# Fitting a nanobody to ribosomal protein S25

This site on the 40S ribosomal protein S25 of Lotharella poses a mixed chemical problem. Its strands are rich in isoleucine, while the adjoining loops carry lysines, whose long aliphatic stems end in a charge. A binder has to cover greasy surface while leaving those charges paired or solvated.

Target sequence: MVSKKSTRKITNLNTTFSKKISNLSPMIKNDILKEIKLKKVFTSLSISCLLNIKHSIILHIIEKLMFEKHLILIQYSTKEKFYILINPDII

Starting nanobody: QVQLQESGGGLVQAGGSLRLSCAASGNISSLNFMGWYRQAPGKEREFVAAIVWDDMTVYADSVKGRFTISRDNAKNTVYLQMNSLKPEDTAVYYCASGNLEYWGQGTQVTVSS

Folding the sequences together gives this model.
Amino acid sequence: MVSKKSTRKITNLNTTFSKKISNLSPMIKNDILKEIKLKKVFTSLSISCLLNIKHSIILHIIEKLMFEKHLILIQYSTKEKFYILINPDII
Amino acid sequence: QVQLQESGGGLVQAGGSLRLSCAASGNISSLNFMGWYRQAPGKEREFVAAIVWDDMTVYADSVKGRFTISRDNAKNTVYLQMNSLKPEDTAVYYCASGNLEYWGQGTQVTVSS
């Protein structure tokens, strides 16, 4: 069984950054979705820092989830935007 | 379809309390999100509080510790208990559900100093 950390290493960040985000490894995408499902309420930066995944990749996943109506954006502080998972069927 | 009806607004002095109600026409226990937003004149509508499918609650920083959201699935009703009210809490309060697809008509809350 390949560890989550090993999978991210195998993904080769240079190749990922030179390609469209839509080519993101399914295992990295699943890691992000699992964390979103666990947190339910989160910021893009919190997921990025926790998983050590580039912030732009997290933003792309969030944009897709917003379009598919799995998240709503709330802004309950003047400095931060938070997302709430409203439909847990994301994995 | 869900229809939402707010009630419980009114005029209150600073430091007072109000309880807002939002009655839903559907079964609110099956809704993934129920929330309160507010809009003061000349300002953007802003998030106040929400309750999600597993009864987790979320509050804006400005109301945390003063407001409590709850629901009664038997009555298909969501409540917002507002304590220690301040003049800056003056706004029209809206109930929302779904992916912010369903909104009530709003109820006015006015807090006088």

Every structure and binding outcome here comes from computation rather than experiment. Numbering is sequential along each chain, with no antibody scheme.

The nanobody starts with F33 and L100 against target I72, F47 against target I74 and Y76, and D54 in a salt bridge with target K40. Each mutant is compared with the parent sequence, the best design so far, and all substitutions are in the binder.

## 1. F33Y

F33, in CDR1, lies against target I72 and I86. F33Y leaves predicted affinity about unchanged, and the parent sequence stays. The tyrosine also reaches target I84, but binder N32 loses its hydrogen bond and packing with I86, so the changes may cancel.

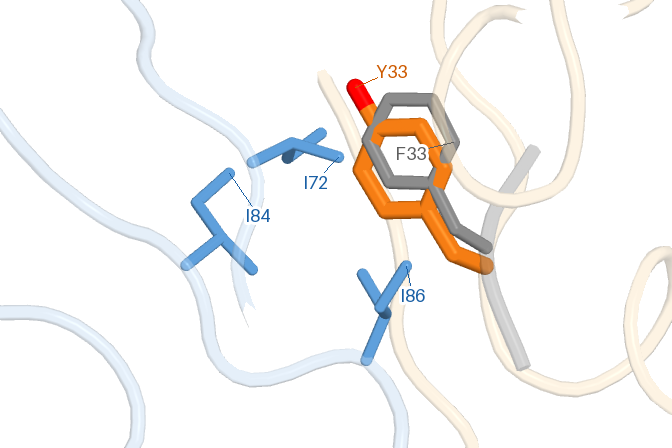
F33Y beside target I72, I84 and I86, with the old side chain gray, the new one orange and target residues blue. These views use one predicted model apiece and draw its polar contacts as dashes; the text counts only contacts that most of the models share.

## 2. F33Y/W53R/V58S

F33Y returns with two CDR2 substitutions, where W53 touches target K40 and P88 and V58 touches target I84. The combination greatly weakens predicted binding. No reliable pose emerges; arginine beside a lysine and serine beside an isoleucine are both plausible liabilities.

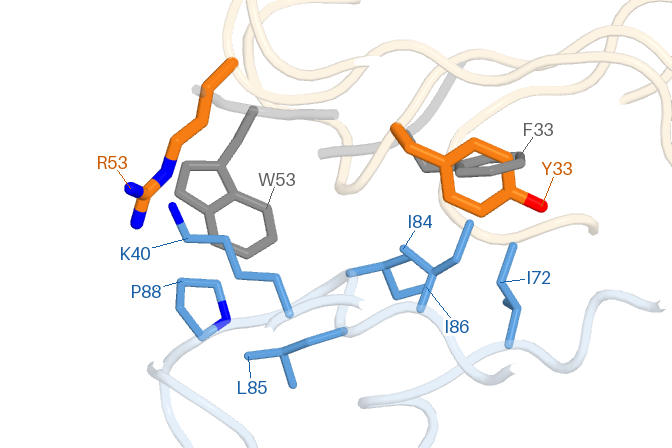
F33Y and W53R laid onto the parent's pose, near target K40, I72, I86 and P88.

## 3. N32D/V58F

N32, in CDR1, hydrogen-bonds to the backbone of target I86, and V58 contacts target I84. With N32D/V58F in place, the nanobody is expected to bind far worse. Its placement is uncertain, so either the new charge or the bulkier ring could be responsible.

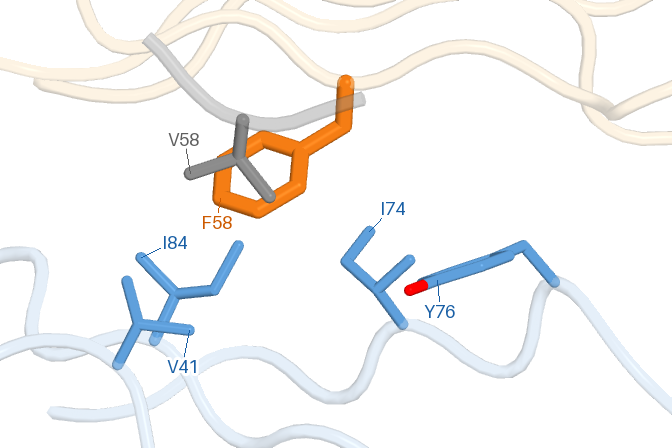
V58F among target V41, I74, Y76 and I84.

## 4. A50M

A50, in CDR2, only grazes target I84. The predicted effect of A50M on binding is negative. Methionine reaches both I74 and I84 of the target, so the contacts alone do not explain the loss.

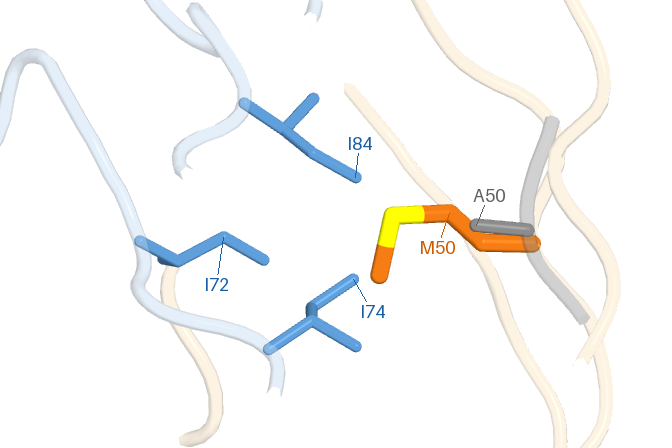
A50M beside target I72, I74 and I84.

## 5. W53Y/M56R

In CDR2, W53 rests on target K40 and P88, and M56 on K40 and V41. This mutant shows a loss in computed affinity. Y53 keeps its partners and adds target I86, while R56 hydrogen-bonds to the backbone of target K39 but leaves K40. The smaller ring or a positive charge near these lysines may be the cost.

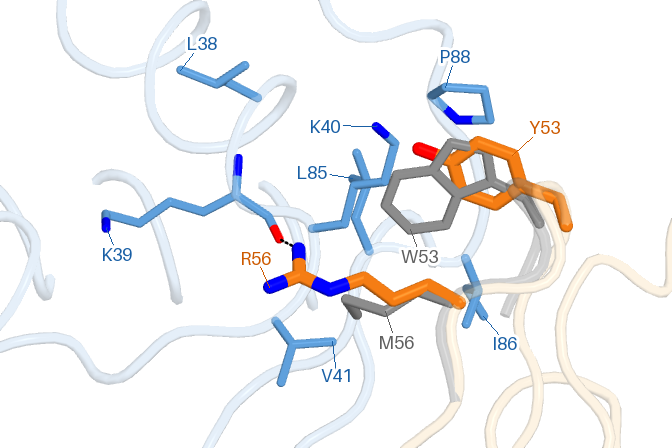
W53Y/M56R near target K39, K40, V41 and P88, with the old binder laid onto the new pose.

## 6. N32Y/F33Y/V58T

N32 bonds to the target's I86 backbone, F33 covers target I72 and I86, and V58 meets target I84. The triple mutant is predicted to bind better and becomes the parent sequence.

Y32 trades the hydrogen bond for packing against target P88, Y33 adds I84, and T58 shifts to target V41. Binder V52 also gains contact with I84. Aromatic rings often sit well on proline, which may help here. F33Y alone brought no gain, but the three contributions cannot be separated.

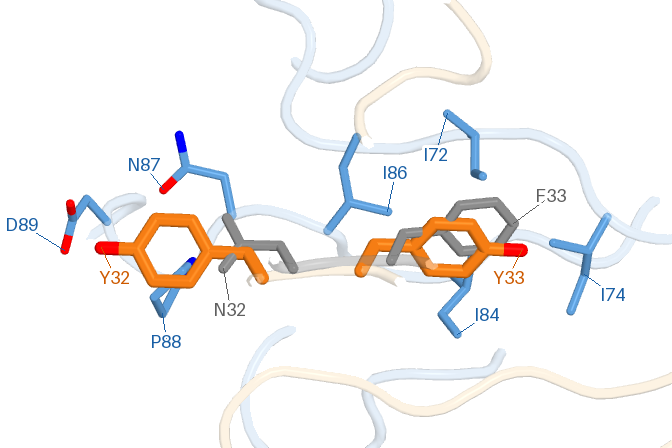
N32Y and F33Y beside target I72, I84, I86 and P88.

## 7. Y32F/W53M

Y32 sits on target P88, while W53 now spans target K40, L85, I86 and P88. Y32F/W53M sharply lowers predicted affinity. There is no dependable pose to inspect, though a flexible methionine may be a poor replacement for the broad indole.

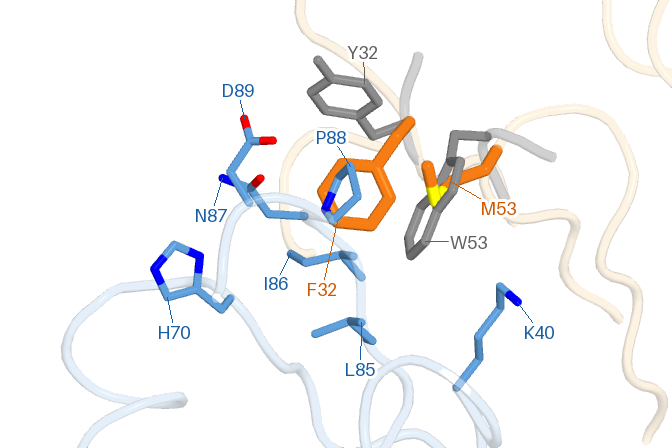
Y32F/W53M laid onto the parent's pose, near target K40, L85, I86 and P88.

## 8. W53I/N99D

W53 bridges target K40 and the stretch around P88, and N99, in CDR3, touches target K69 and I86. W53I/N99D severely weakens modelled binding, leaving no convincing pose. Aspartate could in principle pair with K69, but any such benefit may be outweighed by burying its charge or losing the tryptophan.

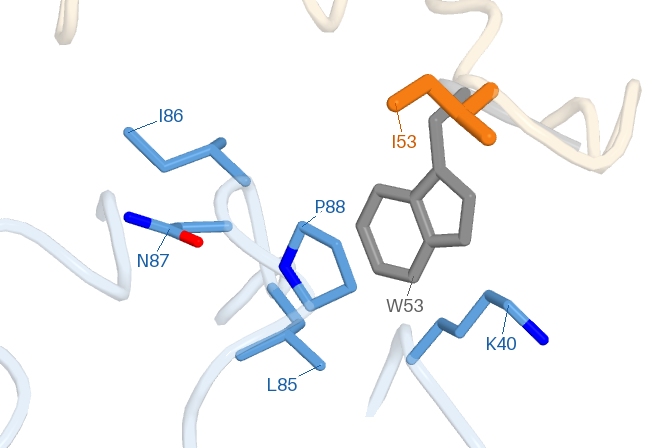
W53I laid onto the parent's pose, near target K40, L85, I86 and P88.

## 9. Y32F

This substitution removes only the hydroxyl from the ring on target P88. With Y32F in place, predicted binding is about the same, and the parent sequence keeps tyrosine. Phenylalanine holds the proline contact, suggesting that the hydroxyl is dispensable and that W53M is the main problem in mutant 7.

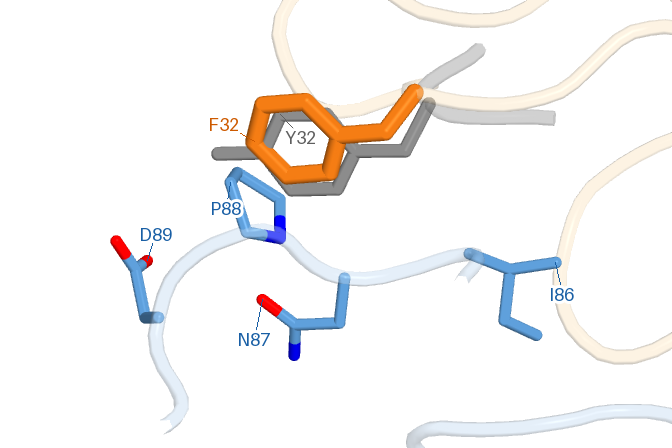
Y32F beside target I86, N87, P88 and D89.

## 10. Y33F/W53Y

Y33 covers target I72, I84 and I86, and W53 meets K40, L85, I86 and P88. The computed effect of Y33F/W53Y is negative. F33 retains all three isoleucines and binder Y32 gains I86, but Y53 misses target L85. That hints at insufficient reach at 53, although the lost hydroxyl at 33 may also count.

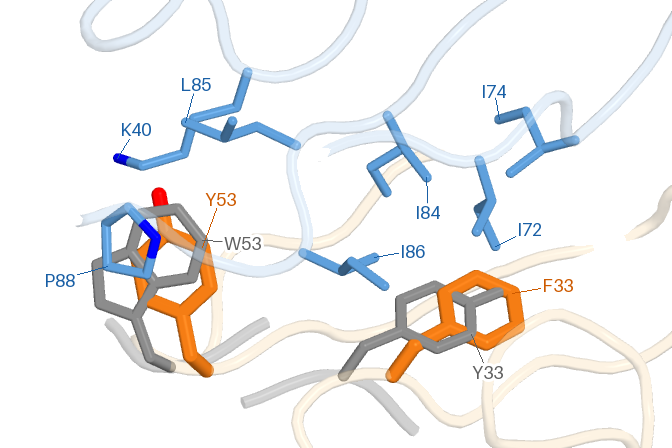
Y33F/W53Y among target K40, I72, I84, L85 and P88.

## 11. Y32E/G98Q/N99V

Y32 contacts target P88; in CDR3, G98 brushes target I86 and N99 touches K69 and I86. This mutant suffers a large loss in predicted affinity and cannot be placed reliably. Replacing a ring with a charge, crowding the glycine position or removing the amide could each contribute.

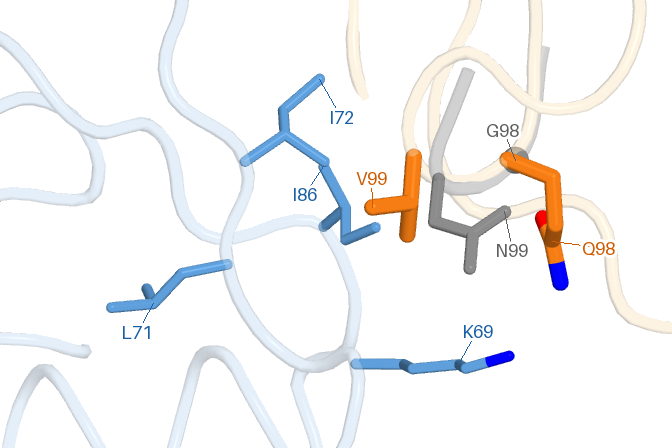
G98Q and N99V laid onto the parent's pose, near target K69, I72 and I86.

## 12. L100I

L100, in CDR3, leans on target I72. The L100I mutant is predicted to bind worse. Isoleucine keeps that contact and binder T58 gains a hydrogen bond to target Y76, but binder V52 leaves target I84. Branching nearer the backbone may shift how the nanobody sits.

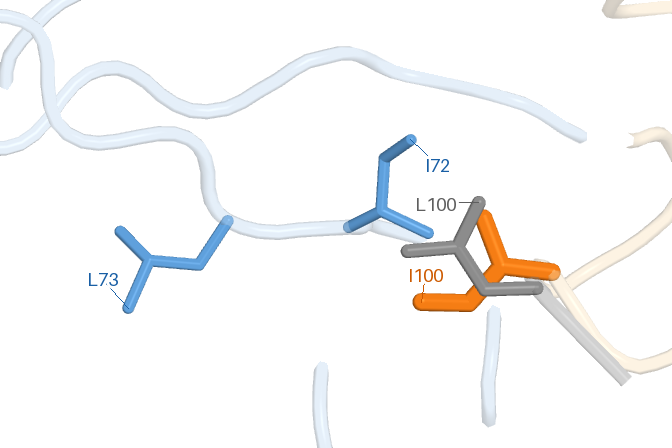
L100I beside target I72 and L73.

## 13. Y32I/V52W/W53N

Y32 lies on target P88, V52 in CDR2 touches target K40 and I84, and W53 extends from K40 to P88. Together these substitutions lower computed affinity drastically. No trustworthy pose remains; two aromatic contacts are removed, and tryptophan may be too large for position 52.

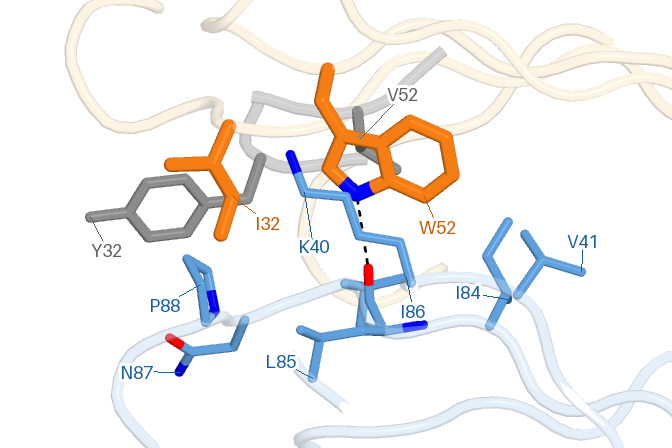
Y32I and V52W near target K40, V41, I84 and P88.

## 14. M56F

M56 lies against target K40 and V41. M56F improves predicted binding and is carried forward. Phenylalanine keeps both partners, and binder Y32 gains target N87. A rigid, flat ring plausibly covers the lysine stem and the valine better than flexible methionine does.

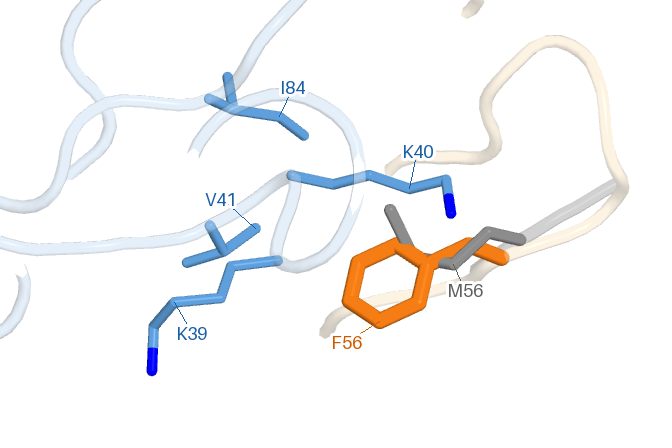
M56F beside target K39, K40, V41 and I84.

## 15. L31I/V52L

L31, in CDR1, makes no persistent target contact, whereas V52 meets target K40 and I84. With L31I/V52L in place, the nanobody is expected to bind better, and both substitutions enter the parent sequence.

I31 still has no steady partner, and L52 keeps the same two. Leucine may fill that space more snugly, though an indirect effect of I31 is possible. The gain comes despite binder D61 approaching the like-charged target E80.

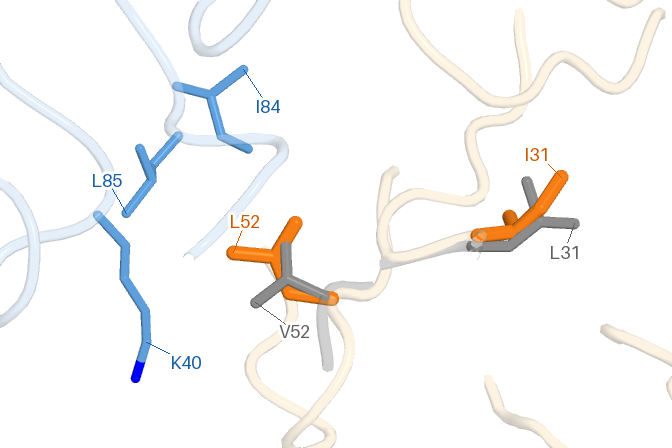
L31I/V52L with target K40, I84 and L85.

## 16. W53Y/T58V

W53 touches target K40, L85 and P88, while T58 now packs against target Y76 and hydrogen-bonds to it. The W53Y/T58V mutant is predicted to bind far worse.

Y53 retains only P88, and V58, lacking a hydroxyl, moves to target V41. Elsewhere, binder Y33 loses I84, F56 loses V41, and D61 loses its backbone hydrogen bond with Y76. The pair seems to loosen much of the interface.

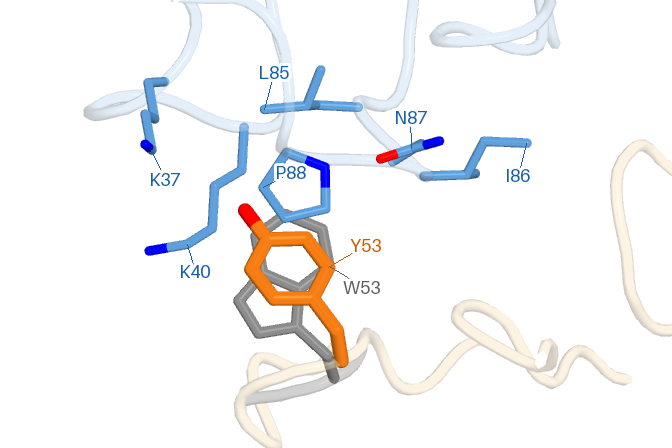
W53Y near target K40, L85, I86 and P88.

## What this target wants

The best design is mutant 15, which carries L31I/N32Y/F33Y/V52L/M56F/V58T. It has a confidently modelled interface and is predicted to bind far better than the start.

Final sequence: QVQLQESGGGLVQAGGSLRLSCAASGNISSIYYMGWYRQAPGKEREFVAAILWDDFTTYADSVKGRFTISRDNAKNTVYLQMNSLKPEDTAVYYCASGNLEYWGQGTQVTVSS

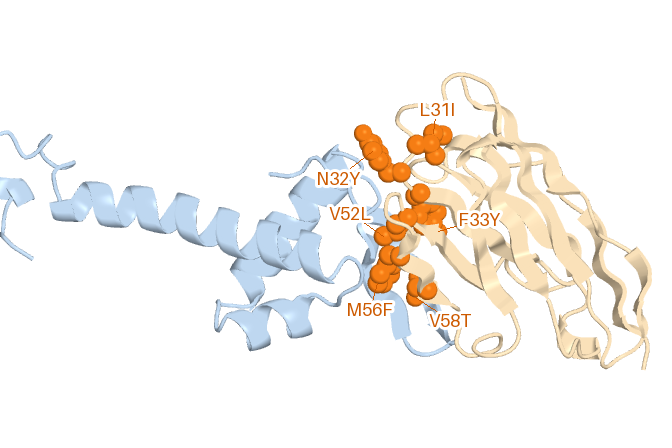
The final complex, with the target pale blue, the binder pale orange and side chains that differ from the start as orange spheres.

The predictions favor broad aromatic and aliphatic coverage. Target P88 suits a ring at binder position 32, either tyrosine or phenylalanine, while Y33 covers target I72, I84 and I86. Around target K40, binder L52, W53 and F56 supply packing and D54 supplies the countercharge. Tryptophan at 53 looks especially worth keeping: every mutant replacing it fares worse, although none changes it alone.

On the strands, leucine is preferred to isoleucine at binder position 100, and target Y76 is held by binder F47, T58 and the D61 backbone. F47, D54 and D61 are never varied, so their value is inferred from contacts only.

The predictions disfavor methionine at 50 and, on the weaker evidence of combined substitutions, arginine near target K40, acidic residues at 32, large rings at 52 or 58, and changes to G98 or N99. They favor modest gains in hydrophobic bulk where the binder already packs against the target.